The target is XBAT32_33 from Mytilus, possibly a single domain of it: MEEAMKTACINGETEIVEIFLDKIDITFLGVNTYMNISCQKGWDEIVSLLLERVDHSLFDFTAAMNEACRCGEADVVELLIQKVNRENFNFDTAIVEACKSHLNENLVLILLQYINRSTSDIEAVSGKAYDYGWRRVSSRLKRMIYNDISK

The starting design is a 64-residue minibinder: MKKSEKKLLELAIERVINKNRMSEEELKELEEEFEKLYKEYGGKISPFIQFIIFFLMKYYAENR

Computed backbone of the complex, before any changes:
């Protein structure tokens, strides 16, 4: 059962995933596996379907966001931010994963909008962005500390 | 997805979920329906759908 659902998610087979969701209580089948694979692969329709049909409290959205960021899937990241309460994400780890992978510069720029002094360790994030070769991003983050650019 | 592929996949799923929830008579009827349709359409469905059904059949056999 789990292998069949996992395979459908890997291959982006939205109709098969929907049949499983209609027939099976998948809450006992490791729903985070299906969410994480769909985020990794950029299957927006499957991510949407899981968010519609599965209780959000069952998901580890920090992990899901990190997987989408690690794989450069900006459309999935935007979908998650749109549909899920933002307190469920760690934008510090998300932007670091996007920086580390180097797959999607626009994704890094999108995530910068959610970094702020009240919720982020900006010095740590800036240091990691610098270490991964994102010098302009690191400099922008440092300016947030000293002159409150987010105003 | 073709109607035959969808029906065969739905029966494969129903066999798994109902294996321990049906009477012996009800389960036998479900198994006969699946076997009949699999014989008729199993070689005519897409390779990917057949692969999914293979996993469900393997799971069914292992959880007897």
């Amino acid at each position: 059962m789990e292998e069949a659902m996992k395979t459908a998610c890997i291959n982006g087979e939205t109709e098969i995933v929907e049949i499983f969701l209609d027939k099976i209580d998948i809450t006992f089948l490791g729903v985070n596996t299906y969410m994480n694979i769909s985020c990794q692969k950029g299957w927006d329709e499957i991510v949407s379907l899981l968010l519609e049909r599965v209780d959000h409290s069952l998901f580890d959205f920090t992990a899901a966001m990190n997987e989408a960021c690690r794989c450069g899937e900006a459309d999935v990241v935007e979908l998650l931010i749109q549909k899920v309460n933002r307190e469920n994400f760690n934008f510090d780890t998300a932007i670091v994963e996007a920086c580390k992978s180097h797959l999607n510069e626009n994704l890094v720029l999108i995530l910068l909008q959610y970094i702020n002094r009240s919720t982020s360790d900006i010095e740590a994030v800036s240091g990691k962005a610098y270490d991964y070769g994102w010098r302009r991003v690191s400099s922008r983050l440092k300016r947030m500390i000293y002159n409150d650019i987010s105003k | 997805m073709k109607k035959s592929e969808k029906k065969l996949l739905e029966l494969a799923i129903e066999r798994v979920i109902n294996k321990n929830r049906m009477s012996e008579e009800e389960l036998k009827e479900l198994e006969e329906e699946f076997e009949k349709l699999y014989k008729e359409y199993g070689g005519k469905i897409s390779p990917f759908i057949q692969f999914i059904i293979f996993f469900l059949m393997k799971y069914y056999a292992e959880n007897r």

All structures and changes in binding described here are computational predictions, and none has been confirmed by measurement.

The first design changes the binder's Lys6 to Met, Glu14 to Asp, Ile17 to Leu and Phe48 to Ser. Lys6 rests on the target's Ile19, Glu14 pairs with its Lys23, Ile17 grazes the same region, and Phe48 covers its Thr7, Asn11, Glu13 and Ile16. Computed against the starting design, the outcome is negative for binding. Ser48 hydrogen-bonds to the target's Asn11 and Glu13 and the salt bridge survives, but Met6 leaves the target's Ile19. Lost packing may outweigh the polar gains. The starting design remains the template, the best so far, on which each new design is built.

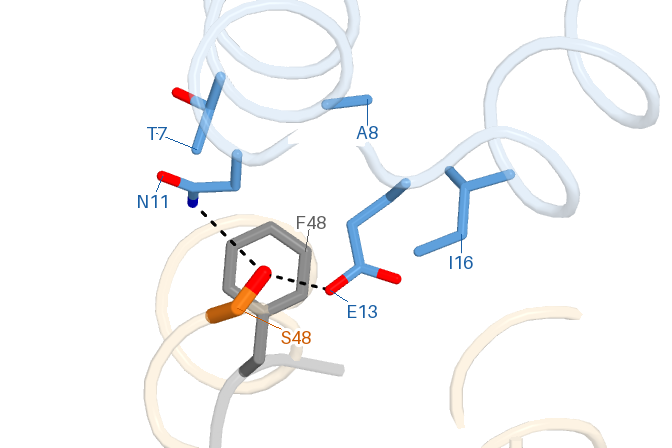
Phe48 to Ser near the target's Thr7, Asn11, Glu13 and Ile16, with the old side chain gray, the new one orange and target residues blue. Only one of the repeated predictions is pictured each time, with dashes for its possible hydrogen bonds; the discussion ignores those that don't recur across predictions.

Next come Glu10 to Pro and Tyr59 to Lys, at residues that lie against the target's Lys23 and Met1, respectively. Should the binder carry both, its predicted affinity falls sharply. No reliable bound structure emerges. Proline inside helix 1 is a plausible cause, since it cannot donate a backbone hydrogen bond.

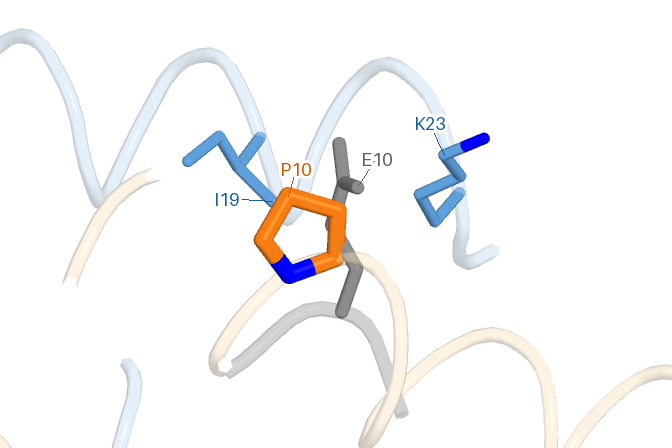
Glu10 to Pro, with the target's Ile19 and Lys23.

Tyr59 to Phe removes only the hydroxyl from the ring touching the target's Met1. Relative to the template, the modelled interaction is neither stronger nor weaker. Phe keeps the contact, so the hydroxyl seems dispensable. The template keeps Tyr.

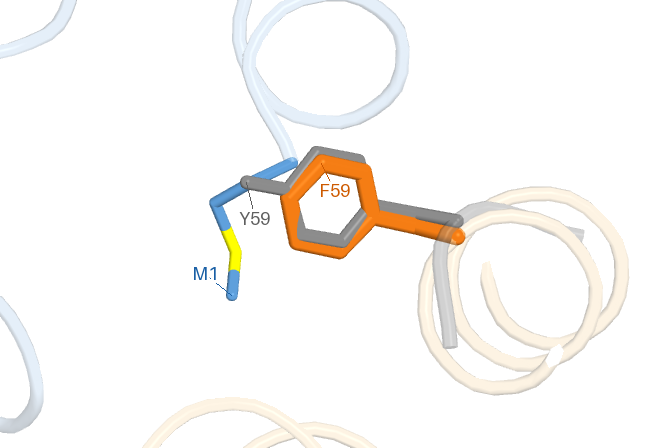
Tyr59 to Phe beside the target's Met1.

The binder's Met1 to Arg is paired with Phe48 to His. Met1 touches the target's Glu15 and makes a backbone hydrogen bond with it, while Phe48 spans the patch around the target's Asn11. For this pair, predicted binding worsens. Arg1 finds no stable partner, and His48 hydrogen-bonds to the target's Glu13 but leaves its Thr7 and Ile16. Either loss could matter.

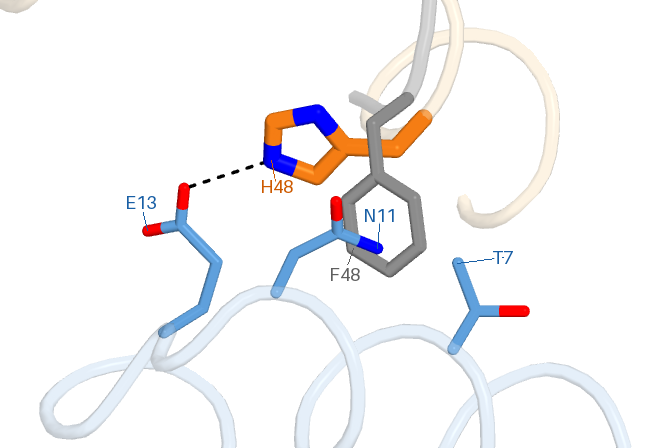
Phe48 to His near the target's Thr7, Asn11 and Glu13, with the old binder laid onto the new pose.

Another design combines Met1 to His, Leu9 to Ile, Ile52 to Tyr and Phe55 to Ile. Met1 meets the target's Glu15 and Leu9 its Ile16, while Ile52 and Phe55 share its Ala4 and Thr7. The computed outcome is strongly negative for binding, and the complex cannot be modelled with confidence. Tyr52 may be too bulky for its place, though it is not tested alone.

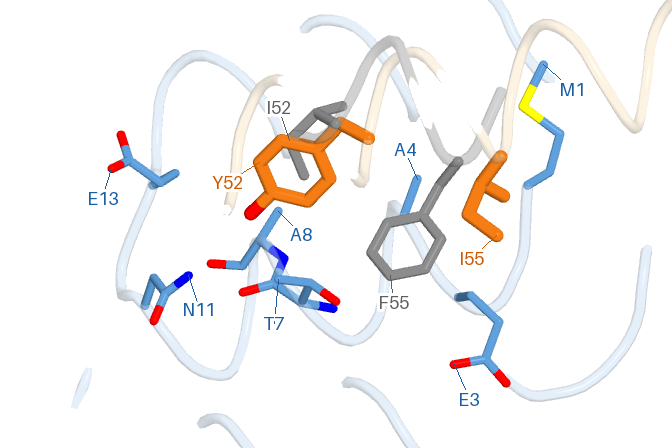
Ile52 to Tyr and Phe55 to Ile, with target residues including Glu3, Ala4 and Thr7.

Phe55 to Gln and Tyr59 to Glu replace two rings on helix 3, the first lying over the target's Glu3, Ala4 and Thr7, the second over its Met1. With these mutations, affinity is expected to rise. Gln55 still touches the target's Ala4 and now hydrogen-bonds to its Thr7, while Glu59 hydrogen-bonds to the backbone of its Met1. Polar side chains seem to suit this partly polar surface. The pair enters the template.

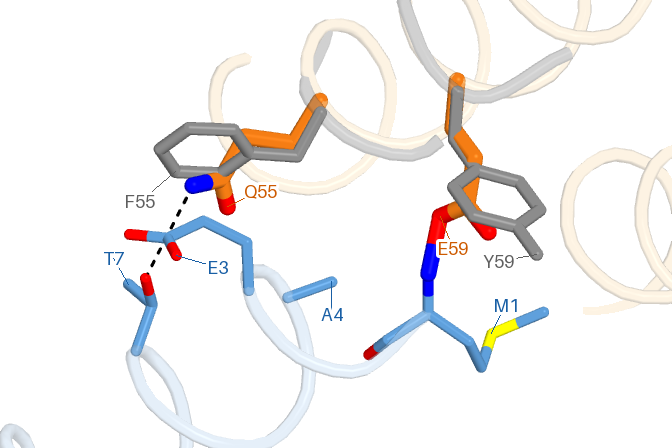
Phe55 to Gln and Tyr59 to Glu facing the target's Met1, Glu3, Ala4 and Thr7.

Glu10 to Trp and Glu59 to Phe alter the contacts with the target's Lys23 and Met1. Relative to the new template, the predicted interaction is much weaker, with no trustworthy binding pose. Phe59 cannot make the side-chain hydrogen bond, but its earlier tolerance casts some suspicion on the bulky Trp10.

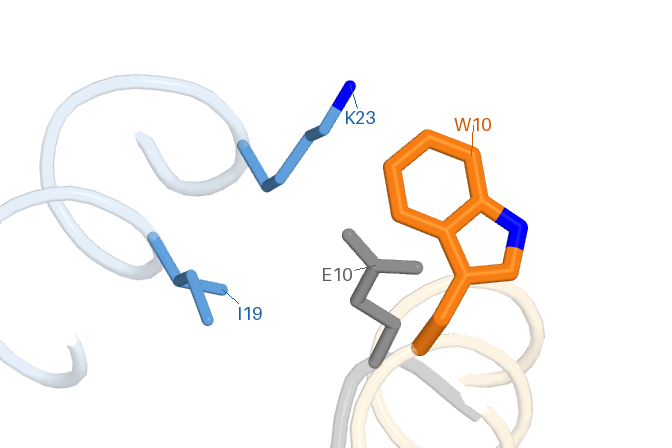
Glu10 to Trp, with the target's Ile19 and Lys23.

Lys6 to Arg changes the residue leaning on the target's Ile19. Here predicted binding holds. Arg keeps that contact, probably because both side chains offer a long aliphatic stem. Lys6 stays.

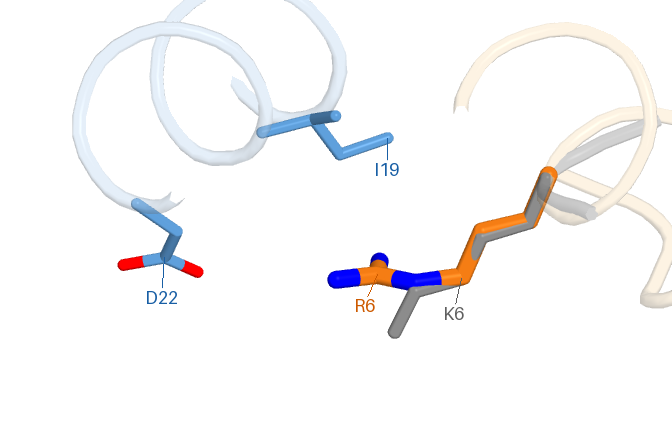
Lys6 to Arg near the target's Ile19 and Asp22.

Gln55 to Arg and Glu59 to Thr replace the hydrogen-bonding partners of the target's Thr7 and Met1. Computed against the template, the outcome is flat. Arg55 trades its bond for a salt bridge with the target's Glu3, and Thr59 retains the backbone bond. The two polar arrangements appear about equivalent, and the template is unchanged.

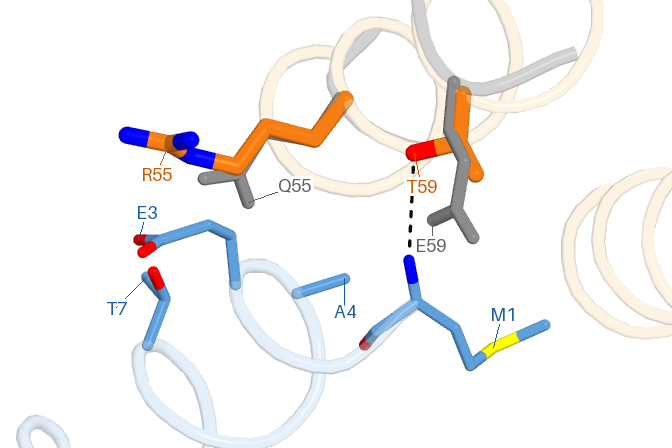
Gln55 to Arg and Glu59 to Thr, with the target's Met1, Glu3, Ala4 and Thr7.

Now Ile13 to Met, Glu14 to Tyr, Phe51 to Gln and Gln55 to Asn are made together. Ile13 sits against the target's Met1, Phe20 and Lys23, Glu14 pairs with that lysine, and Phe51 and Gln55 meet its Thr7. Should the binder carry this set, its predicted affinity drops steeply. No dependable pose is found, so contacts cannot explain the result, although both contact helices are altered at once.

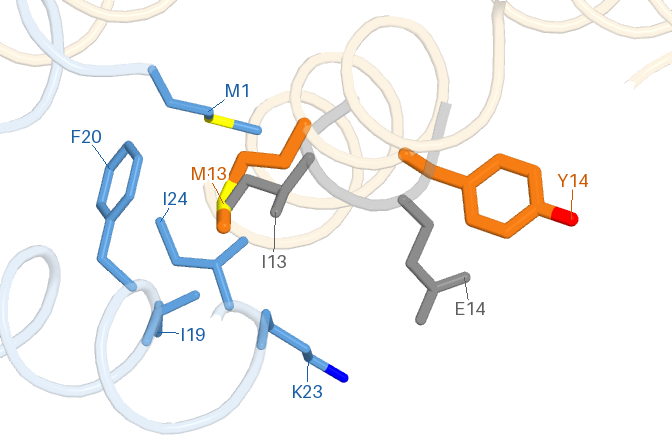
Ile13 to Met and Glu14 to Tyr near the target's Met1, Phe20 and Lys23.

Phe48 to Val shrinks the side chain covering the target's Thr7, Asn11, Glu13 and Ile16. Relative to the template, the modelled interaction is much stronger. Val48 touches only the target's Asn11 and Glu13, but the binder's Ile52 now reaches its Ala8 and Ile16. The ring may have kept helix 3 from settling. Ile52 gained the same contacts in the Ser48 design, which fared worse, so Val's nonpolar character or that design's other mutations may make the difference. Val48 joins the template.

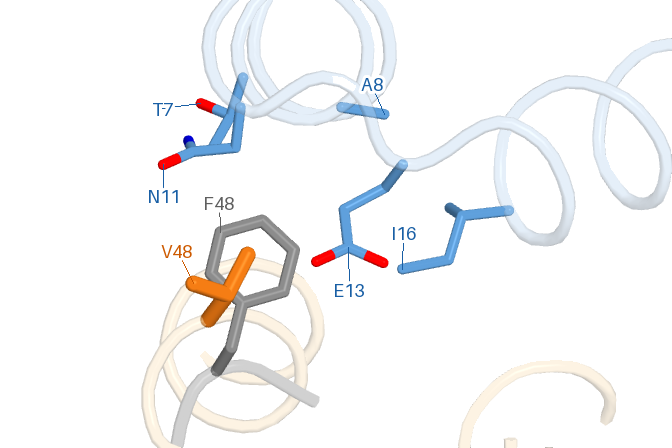
Phe48 to Val, with the target's Thr7, Ala8, Asn11, Glu13 and Ile16.

Glu14 to Asp shortens the partner of the target's Lys23, and Gln50 to Met changes a residue with no lasting target contact. For these two, predicted binding worsens. The salt bridge persists and Met50 stays clear of the target, but the binder's Leu9 loses the target's Ile19. Asp, a poorer helix former than Glu, may unsettle helix 1.

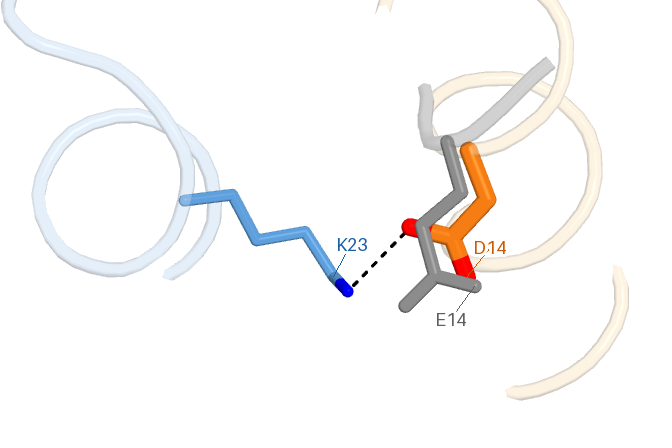
Glu14 to Asp beside the target's Lys23.

The following design makes Lys19 to Val, Ser23 to Pro, Ile49 to Leu and Phe51 to Gln. The first two have no steady hold on the target, Ile49 touches its Ile16, and Phe51 its Thr7. The computed outcome is positive for binding. Val19 and Pro23, the latter in a loop, remain off the interface, Leu49 only brushes the target's Ile16, and Gln51 keeps its contact. Ile52 additionally reaches the target's Phe20, suggesting a closer fit that cannot be credited to any one mutation. All four are carried forward.

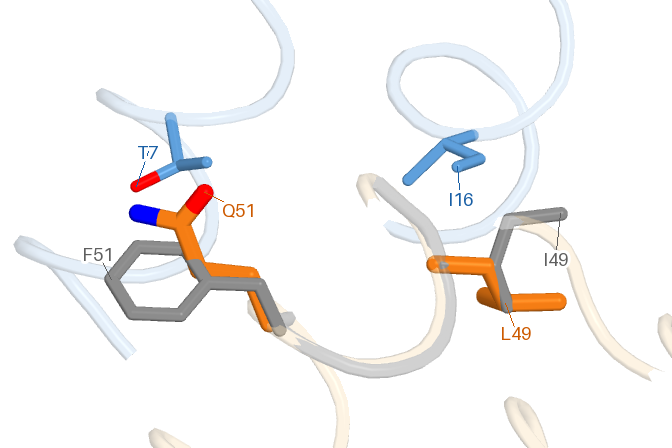
Phe51 to Gln and Ile49 to Leu, with the target's Thr7 and Ile16.

Arg15 to Met, Ile52 to Val, Phe54 to Asp and Lys58 to Ala come as a set. Only Ile52 steadily engages the target, at its Thr7, Ala8, Ile16 and Phe20. With this set, affinity is expected to hold steady. Val52 keeps those contacts except Ala8, and the binder's Glu14 loses its salt bridge. Renewed packing of Leu49 on the target's Ile16 may compensate. The template stands.

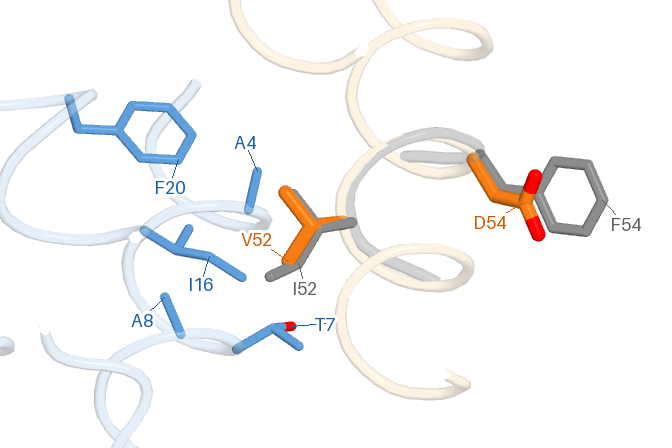
Ile52 to Val and Phe54 to Asp, with target residues including Thr7, Ala8, Ile16 and Phe20.

Ile52 to Leu, alone, changes the branching of the side chain in that same pocket. Relative to the template, the predicted interaction is weaker. Leu52 picks up the target's Ala4 but gives up its Ala8 and Phe20. Ile and Val both branch at the beta carbon and both reach that phenylalanine, so shape probably matters here.

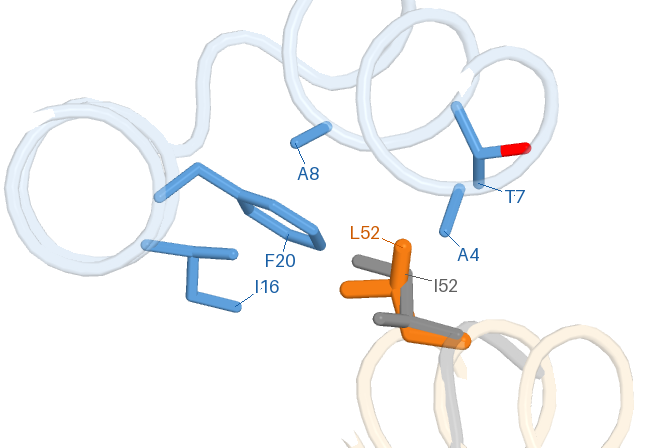
Ile52 to Leu among the target's Ala4, Thr7, Ala8, Ile16 and Phe20.

Ile17 to Tyr, Val48 to His, Ile52 to Leu and Gln55 to Leu are then combined. Ile17 touches the target's Ile24, Val48 its Asn11 and Glu13, Ile52 the pocket, and Gln55 its Glu3, Ala4 and Thr7. Here predicted binding worsens greatly. Tyr17 keeps its contact, but His48 scarcely reaches the target, Leu55 cannot hydrogen-bond to the target's Thr7, and both Leu52 and Leu56 miss its Phe20. Several losses along helix 3 probably add up.

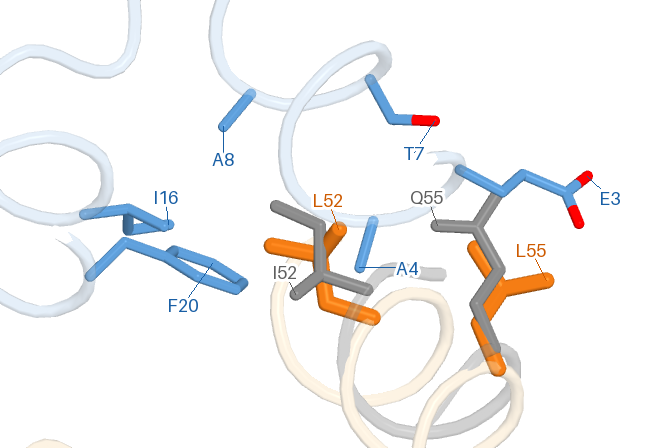
Ile52 to Leu and Gln55 to Leu, with target residues including Glu3, Thr7 and Phe20.

Consider Met1 to Arg, Ile17 to Asp, Val48 to Glu and Gln51 to Thr. Met1 lies on the target's Glu15, Ile16 and Ile19, Ile17 on its Ile24, Val48 on its Asn11 and Glu13, and Gln51 on its Thr7. The computed outcome is negative for binding. Arg1 again finds no partner, Thr51 makes only faint contact, and the Glu14 salt bridge is lost. Glu48 sits close to the target's Glu13, where like charges probably repel.

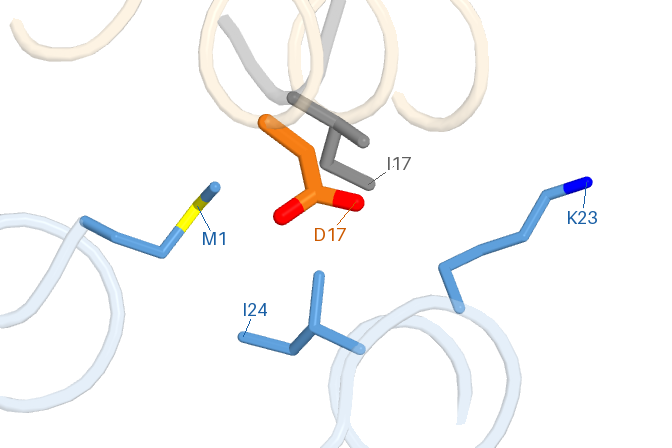
Ile17 to Asp near the target's Met1, Lys23 and Ile24.

The best design overall is the template carrying Val19, Pro23, Val48, Leu49, Gln51, Gln55 and Glu59. It is predicted to bind far better than the start, through a confidently modelled interface.

Its sequence is: MKKSEKKLLELAIERVINVNRMPEEELKELEEEFEKLYKEYGGKISPVLQQIIFQLMKEYAENR

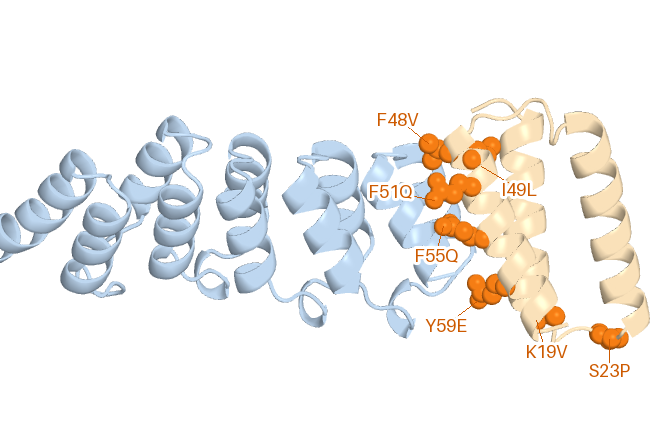
The final complex, with the target pale blue, the binder pale orange and side chains that differ from the start as orange spheres.

The predictions favor a compact nonpolar center on helix 3, with Val48 beside the target's Asn11 and Glu13, a beta-branched residue at 52 reaching its Ile16 and Phe20, and Leu56 on its Ala4 and Phe20. Around that center they favor polar side chains: Gln51 by the target's Thr7, a residue at 55 that bonds to its Thr7 or Glu3, and a partner at 59 for the backbone of its Met1.

On the other side, the favored design keeps the binder's Met1, Leu9, Ile13, Val16 and Ile17 against the target's nonpolar residues, a long side chain at 6 on its Ile19, and Glu10 and Glu14 by its Lys23. The predictions most directly disfavor Phe48 and Leu52. With less certainty, because these appear only alongside other mutations, they also disfavor His, Ser or Glu at 48, Tyr at 52, Pro or Trp at 10, Asp at 14 and Arg at 1.